User: An arginine sits on a strand of my target, the AP complex subunit sigma from Atherinomorphae, with hydrophobic side chains nearby. How does this nanobody meet that surface?

Target: MIKFVLMVNQQGQTRLSRYYESVELSRRAALEADAVRCCLSRKKDQCSFVEFKDFKLVYRQYAALIIVVGVSDGENELSIYELIHNFYSGSFR

Starting nanobody: QVQLVESGGGLVQVGGSLRLSCVVSGSIDFFLLMGWYRQAPGKRREMVADIFSGGGIIYAGSVKGRFTISRDNAKKTSYLQMNNVKPEDTGVYYCRLDSDGSYWGQGTQVTVSS

A model of the two together, with the target as the first chain:
Amino acid sequence: MIKFVLMVNQQGQTRLSRYYESVELSRRAALEADAVRCCLSRKKDQCSFVEFKDFKLVYRQYAALIIVVGVSDGENELSIYELIHNFYSGSFR
Amino acid sequence: QVQLVESGGGLVQVGGSLRLSCVVSGSIDFFLLMGWYRQAPGKRREMVADIFSGGGIIYAGSVKGRFTISRDNAKKTSYLQMNNVKPEDTGVYYCRLDSDGSYWGQGTQVTVSS
């Protein structure tokens, strides 16, 4: 199950956050910051699938954006990784 | 400036089909996400379907397999094809666009009758 999708630009600004499970507004900013920091702290040779709290993160870094997806157990991480390629066309500005 | 106009709402019988459209007008030359939401009386607005600029799609579990979201970039239009509708699909359907900000339409009523 996809829990959320985040798109963050190179300046650190959140361009999109979409939640597919209920998350209280007061908790979203910290969750987003922690998830992005977790993904950006990883080395280039590390897998783009990471355990995070009680779920997993799947991310892809593009020139203009990093896209981070939170997923629950039972999701195929490789399928989510391929789906992220279809979230962003690269035609942004 | 940027306006989203929904159309296609109305009365539909249980098990029937209805197609909603959302046309984006104004100064928008890109988007990240187009989506459909709905709100039933006494309930909060809920996501129905999202289609991302690259073509990826996410559906709410309650509509997966029955509804189809699509878009036409040349016409700046999003479509929601509603098939095999149920009474719980009754509500106001809102179009959403995410680009340099978030934009909403005013909504179109869908009423499912038996």
């Amino acid at each position: 199950m996809i829990k959320f999708v985040l798109m963050v630009n190179q300046q650190g600004q959140t361009r999109l956050s979409r939640y597919y499970e209920s998350v209280e507004l007061s908790r979203r900013a910290a969750l987003e910051a922690d998830a992005v920091r977790c993904c950006l702290s990883r080395k280039k040779d590390q897998c783009s699938f990471v355990e995070f709290k009680d779920f997993k993160l799947v991310y892809r870094q593009y020139a203009a954006l990093i896209i981070v997806v939170g997923v629950s157990d039972g999701e195929n991480e490789l399928s989510i990784y391929e789906l992220i390629h279809n979230f962003y066309s690269g035609s942004f500005r | 400036q940027v306006q989203l106009v929904e159309s296609g709402g109305g009365l539909v019988q249980v098990g029937g089909s209805l197609r909603l459209s959302c046309v984006v007008s104004g100064s928008i030359d890109f988007f990240l996400l187009m989506g459909w939401y709905r709100q039933a009386p006494g309930k909060r607005r809920e996501m129905v379907a999202d289609i991302f600029s690259g073509g990826g799609i996410i559906y709410a579990g309650s509509v997966k397999g029955r509804f189809t979201i699509s878009r036409d970039n040349a016409k700046k239009t999003s479509y929601l094809q509603m098939n095999n509708v149920k009474p719980e699909d009754t509500g106001v359907y809102y179009c959403r666009l995410d680009s340099d900000g978030s934009y909403w339409g005013q909504g179109t009523q869908v009423t499912v009758s038996s």

Advisor: Every structure and binding effect here is computed, so treat each as a plausible estimate rather than a measurement. With each chain numbered sequentially, that arginine is the target's Arg18, surrounded by the binder's Tyr37, Asp50, Arg96 and Asp98. The binder's CDR1 loop rests on target Met7, Leu16 and Phe92, while CDR2 lies against the helix bearing Asn86 and Phe87.

User: Binder Leu32 touches target Met7, Leu16 and Phe92, Ser53 hydrogen-bonds to the backbone of Phe87 and Ser89, and Gly56 to that of Asn86. What is the expected affinity change for L32I+S53G+G56V?

Advisor: A predicted decrease. Ile32 loses Phe92, Gly53 only grazes the helix, and Val56 rests on target Leu83 and Phe87. The binder shifts, and its Gly54 and Gly55 lose their backbone bonds to Asn86. Those losses may outweigh the new contacts, but no single edit can be blamed.

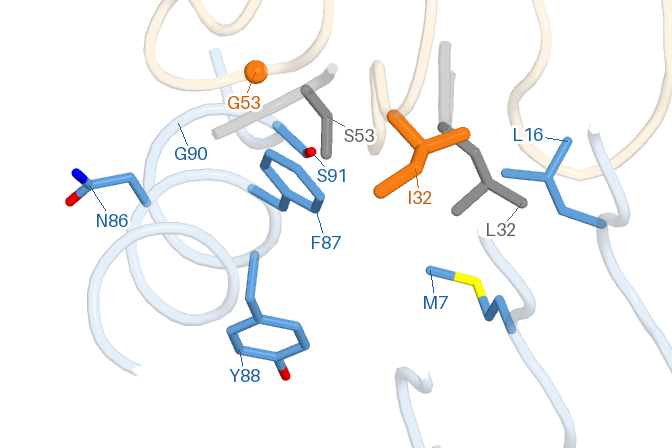
L32I and S53G near target Met7, Leu16 and Phe87, with old side chains gray, new ones orange and target residues blue. Only one of the repeated predictions is pictured each time, with dashes for its possible hydrogen bonds; some don't hold up in repeat predictions, and the text doesn't count them.

User: Binder Asp98 touches target Leu16 and forms a salt bridge with Arg18. Should I expect D98V to boost binding?

Advisor: No, expect a decline. The variant cannot be placed reliably on the target. Removing the acid may leave binder Arg96 and target Arg18 repelling each other with less compensation.

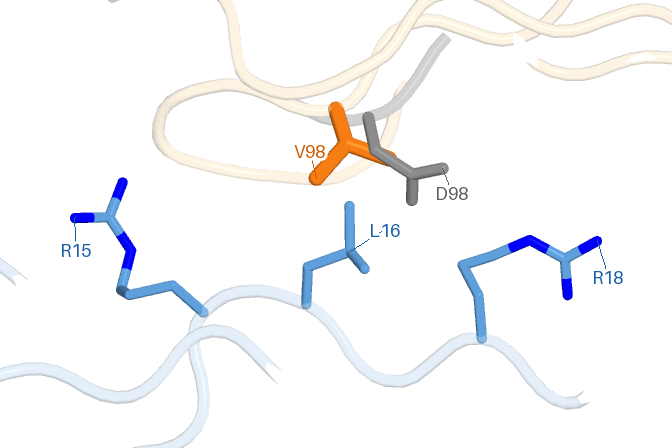
D98V beside target Arg15, Leu16 and Arg18.

User: The starting design is still the incumbent, with Ser53 and Gly56 bonded to the target's backbone. Does S53G+G56A weaken binding?

Advisor: No, it is predicted to strengthen it, and this variant becomes the incumbent. Gly53 makes only glancing contact, while Ala56 keeps the backbone bond and nestles against target Asn86 and Phe87. CDR1 gains backbone bonds to target Gly90 and Phe92, though binder Asp98 loses its salt bridge. Small residues plausibly let CDR2 settle against the helix.

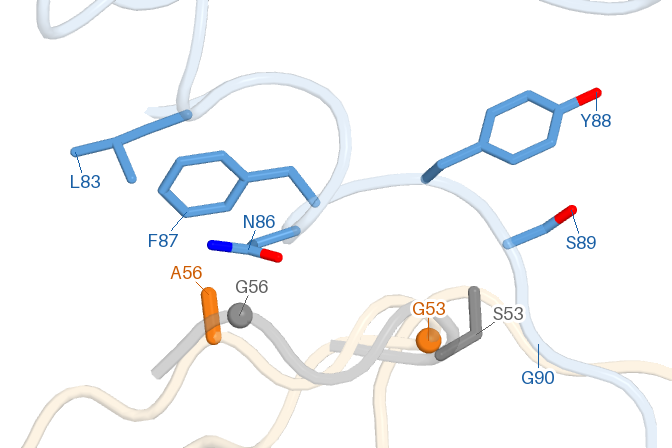
S53G+G56A beside target Asn86, Phe87 and Gly90.

User: Binder Phe52 now contacts target Val5, Met7, Leu16, Tyr20 and Phe87. Does F52L represent an improvement in binding?

Advisor: Yes, a predicted improvement, and it is carried forward. Leu52 touches only Phe87, but the pose shifts: binder Phe30 and Leu32 reach target Phe92, and Tyr37 leans on Arg18, while CDR1's new backbone bonds disappear. A smaller hydrophobe may seat the binder better, though the contacts alone do not explain the gain.

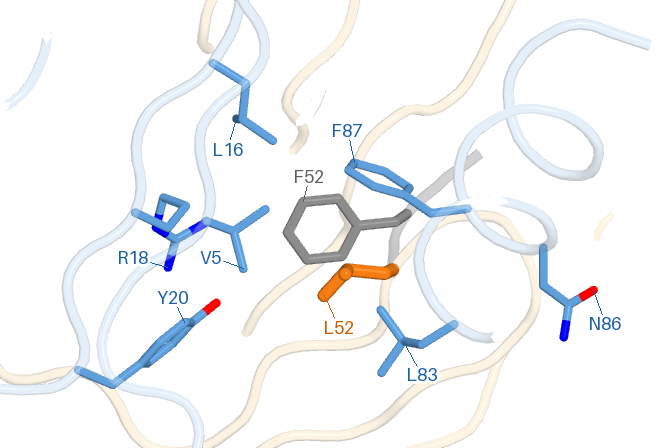
F52L among target Val5, Leu16, Tyr20 and Phe87.

User: Binder Asp50 pairs with target Arg18 and hydrogen-bonds to Tyr20, Gly54 skims Asn86 and Gly90, and Ile58 rests on Ile2 and Tyr20. Would D50G+G54L+I58M be worth keeping?

Advisor: No, predicted binding declines sharply, and no dependable pose emerges. Losing Asp50's charge and hydrogen bond is a likely cause, although the other edits could contribute.

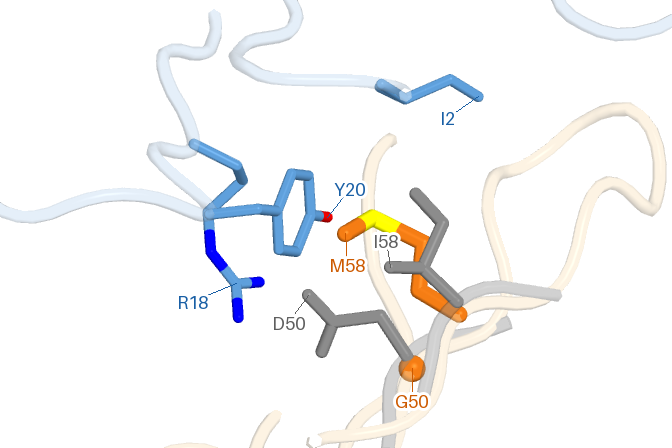
I58M and D50G, laid onto the incumbent's pose, near target Ile2, Arg18 and Tyr20.

User: In this incumbent, Asp98 touches only target Leu16. How would D98V change the binder's engagement now?

Advisor: It greatly weakens the modelled engagement and leaves the binder's position uncertain. Valine should suit a leucine neighbor, so the acid probably helps balance nearby positive charges even without a direct salt bridge.

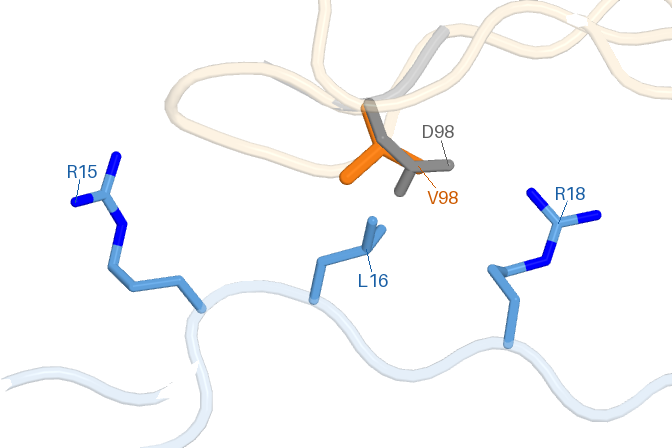
D98V, laid onto the incumbent's pose, near target Arg15, Leu16 and Arg18.

User: Binder Asp50 holds target Arg18 and Tyr20, Leu52 meets Phe87, and Gly54 brushes the helix. What affinity change is expected for D50A+L52I+G54A?

Advisor: A large predicted decrease, with no trustworthy pose to inspect. Alanine cannot replace Asp50's polar interactions, which again casts suspicion on that position without isolating it.

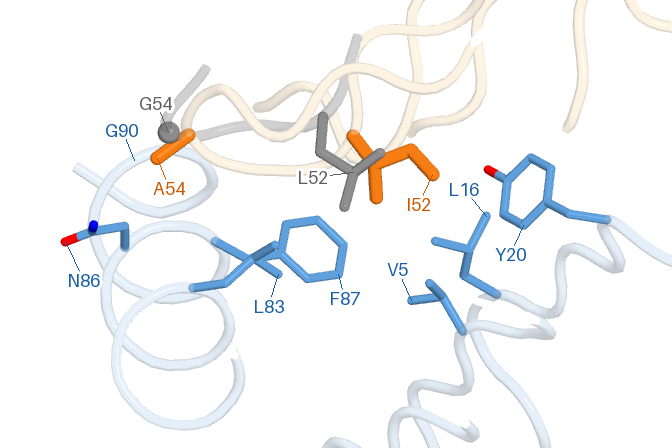
L52I and G54A, laid onto the incumbent's pose, near target Asn86, Phe87 and Gly90.

User: Binder Leu33 lies against target Leu16 and Arg18, and Asp98 against Leu16. Should I expect L33A+D98V to boost binding?

Advisor: No, expect a steep decline. The binder adopts a different pose, with Ala33 just reaching target Ile2 and Val98 on Tyr20. Trimming Leu33 apparently does not make up for removing the acid.

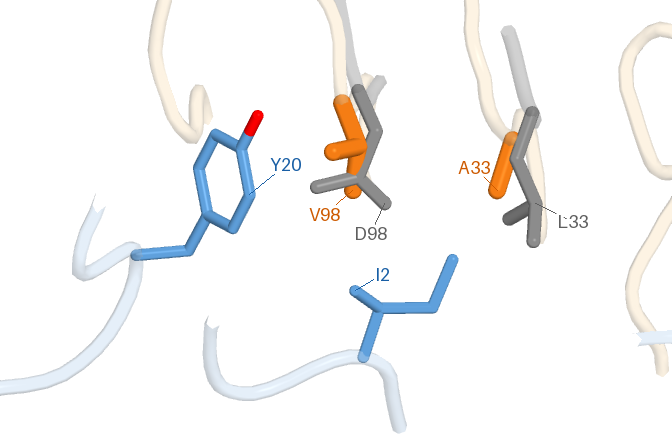
L33A+D98V near target Ile2 and Tyr20, with the incumbent laid onto the new pose.

User: L33I+L52F+G54N alters the binder's contacts with target Leu16 and Arg18, with Phe87, and with Asn86 and Gly90, respectively. Does it weaken binding?

Advisor: Yes, severely in the prediction, which settles on no reliable arrangement. Restoring Phe52 undoes an earlier gain, and the branched Ile33 or larger Asn54 may fit poorly, but their effects cannot be separated.

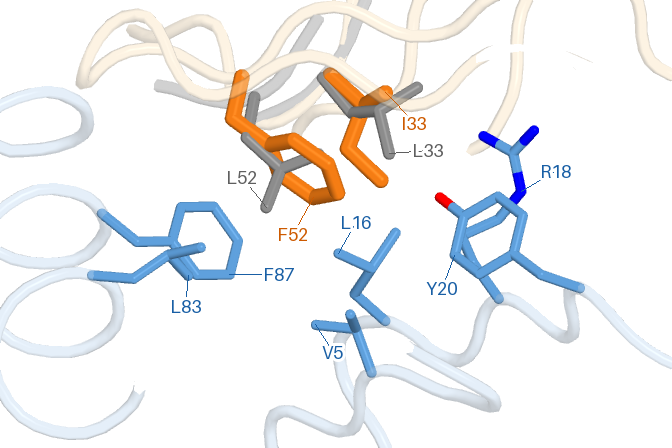
L52F and L33I, laid onto the incumbent's pose, near target Leu16, Arg18 and Phe87.

User: Binder Phe30 touches target Phe92, Asp50 engages Arg18 and Tyr20, and Arg96 presses against Arg18 despite their like charges. Is F30L+D50E+R96K an improvement?

Advisor: No, a major predicted regression, and the placement is unreliable. All charges are preserved, so charge alone seems insufficient. Glutamate's extra length might spoil the geometry at position 50, though either other edit could matter.

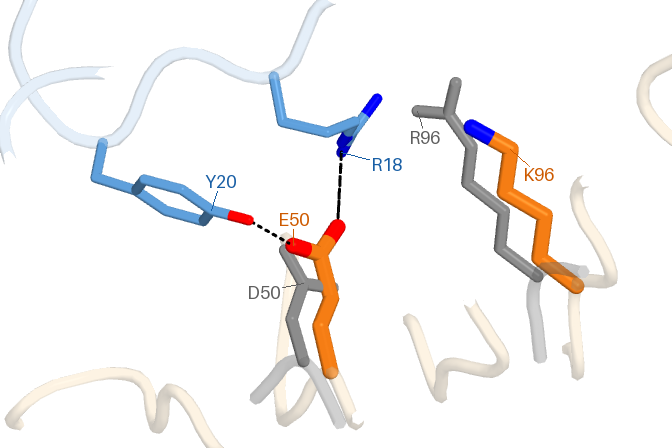
D50E and R96K beside target Arg18 and Tyr20.

User: Binder Gly53 lightly brushes target Asn86, Phe87, Gly90 and Ser91. If G53S were adopted, would it be worth keeping?

Advisor: No, computed binding declines. Ser53 contacts Phe87 and hydrogen-bonds to the backbone of Gly90 and Ser91, but binder Phe30 loses target Phe92. Even a small side chain here may disturb the neighboring fit by more than its hydrogen bonds repay.

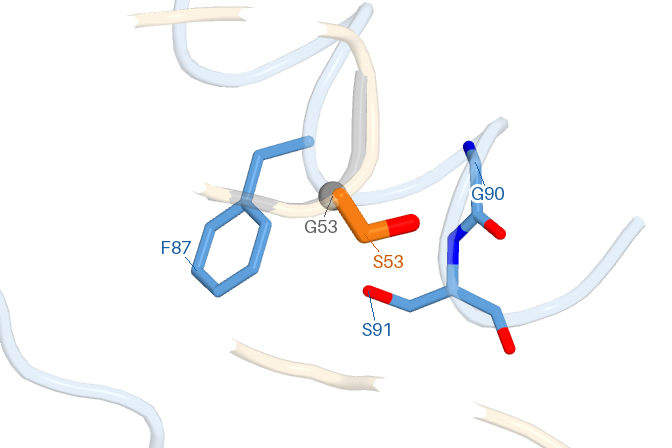
G53S beside target Phe87, Gly90 and Ser91.

User: With binder Gly53 skimming that helix, Ile58 on target Ile2 and Tyr20, and Arg96 against Arg18, how would G53T+I58F+R96Q change engagement?

Advisor: It is predicted to weaken engagement greatly. Thr53 presses on target Gly90 and Ser91, Phe58 keeps the same partners, and Gln96 hydrogen-bonds to Arg18. However, binder Phe30 and Tyr37 lose their packing against Phe92 and Arg18. Bulk at position 53 is a plausible culprit, given the serine result.

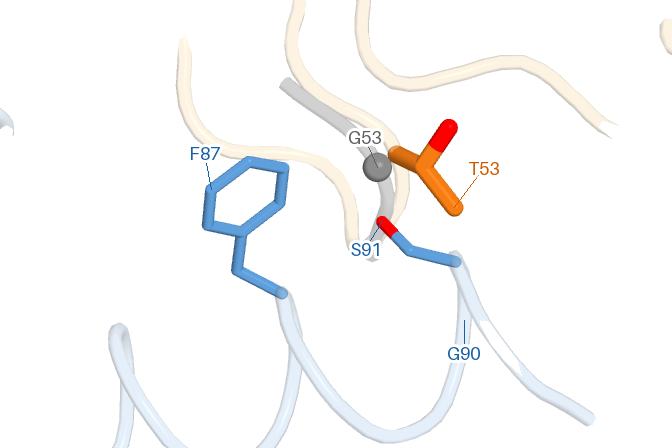
G53T beside target Phe87, Gly90 and Ser91.

User: Binder Arg96 puts a positive charge next to target Arg18. What is the expected affinity change for R96D?

Advisor: None to speak of in the prediction, so the incumbent stays. Asp96 forms a salt bridge with Arg18, and binder Leu32, Asp98 and Ser99 pick up target Arg15. Meanwhile binder Tyr37 lets go of Arg18, and Phe30 of Phe92, so gains and losses may cancel.

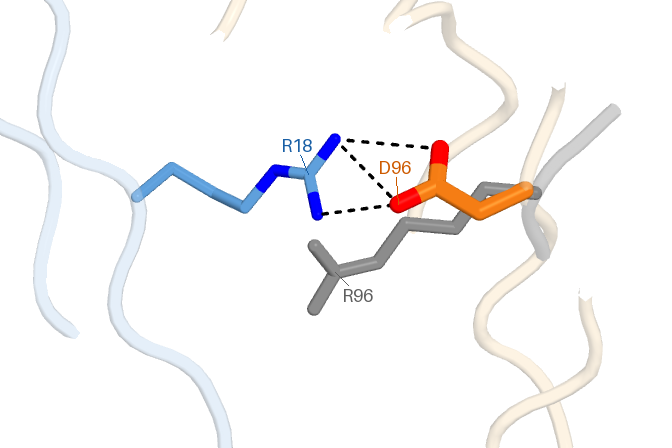
R96D beside target Arg18.

User: Back at binder Gly53, which scarcely meets the target helix, should I expect G53N to boost binding?

Advisor: No, expect a large decline. Asn53 lies against target Gly90 and Ser91 and bonds to Gly90's backbone. Yet binder Phe30 and Leu32 both lose Phe92, and Tyr37 stops leaning on Arg18. A side chain here again seems to gain local contacts at the wider interface's expense.

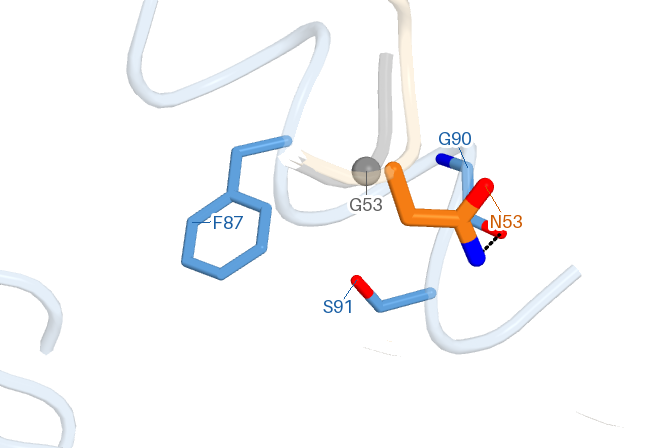
G53N beside target Phe87, Gly90 and Ser91.

User: R96L replaces the binder arginine lying against target Arg18 with a neutral side chain. Does it weaken binding?

Advisor: No, predicted binding looks unaffected, and the incumbent keeps Arg96. Leu96 hardly reaches Arg18, so relief from repulsion may be offset by lost packing.

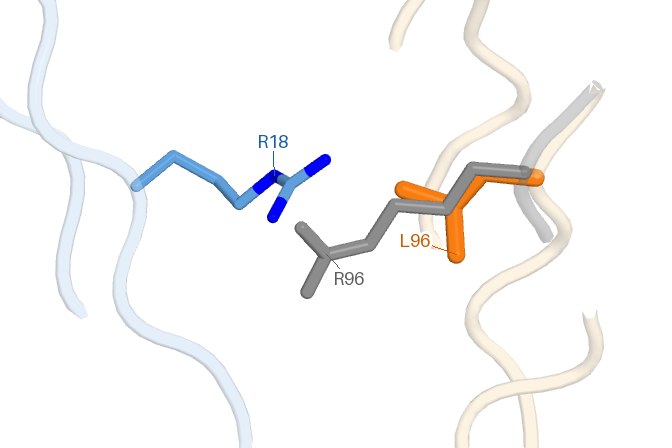
R96L beside target Arg18.

User: Binder Leu33 touches target Leu16 and Arg18, Arg96 adjoins Arg18, and Asp98 meets Leu16. Does L33A+R96D+D98V represent an improvement?

Advisor: Yes, a predicted improvement, making it the incumbent. Asp96 forms a salt bridge with Arg18, Val98 rests on Leu16, and Ala33 touches both. Binder Leu32 gains Leu16 and Met47 gains Arg18, although Phe30 loses Phe92.

L33A+D98V fared very poorly, so adding R96D makes the difference in this setting, despite doing little alone. Probably an acid at position 96 removes the need for one at 98, freeing that position for hydrophobic contact. Ala33's own contribution is unresolved.

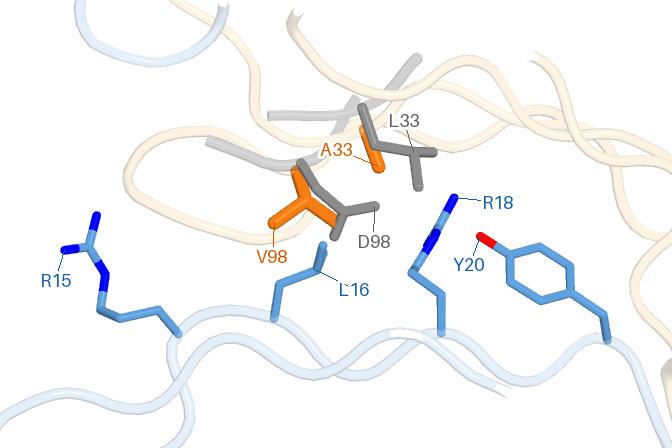
L33A and D98V near target Arg15, Leu16, Arg18 and Tyr20.

User: Which design comes out best overall?

Advisor: The one carrying L33A+F52L+S53G+G56A+R96D+D98V. It is predicted to bind far better than the start, with a confidently modelled interface.

Final nanobody: QVQLVESGGGLVQVGGSLRLSCVVSGSIDFFLAMGWYRQAPGKRREMVADILGGGAIIYAGSVKGRFTISRDNAKKTSYLQMNNVKPEDTGVYYCDLVSDGSYWGQGTQVTVSS

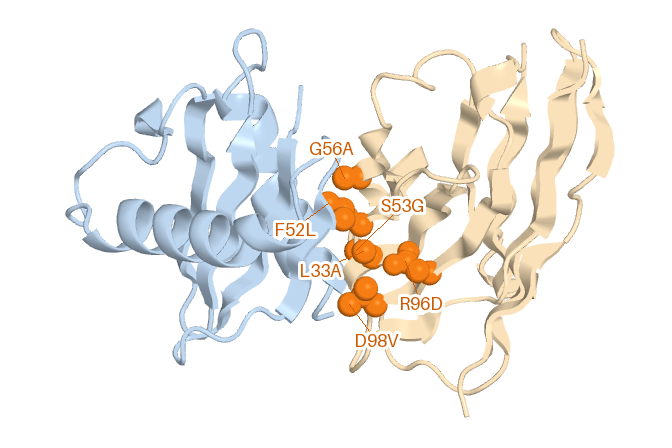
The whole final complex, with the target pale blue, the binder pale orange and side chains that differ from the start as orange spheres.

User: What does this target want from a binder?

Advisor: The predictions favor short acids around target Arg18: binder Asp50 and Asp96 form salt bridges with it, and Tyr37 adds a hydrogen bond. Asp50 also bonds to target Tyr20, and every variant replacing it fares far worse, though always alongside other edits.

Around that center, they favor modest hydrophobic side chains. Binder Leu32, Ala33 and Val98 cover target Leu16, Met47 and Ile58 meet Tyr20, Leu52 rests on Val5 and Phe87, and Ala56 reaches Leu83. Leucine is preferred to phenylalanine at binder position 52, and glycine at 53, beside the target helix.

They argue against adding a side chain at 53 just to gain hydrogen bonds, and against removing binder Asp98 while Arg96 remains. Positions 96 and 98 are best designed together.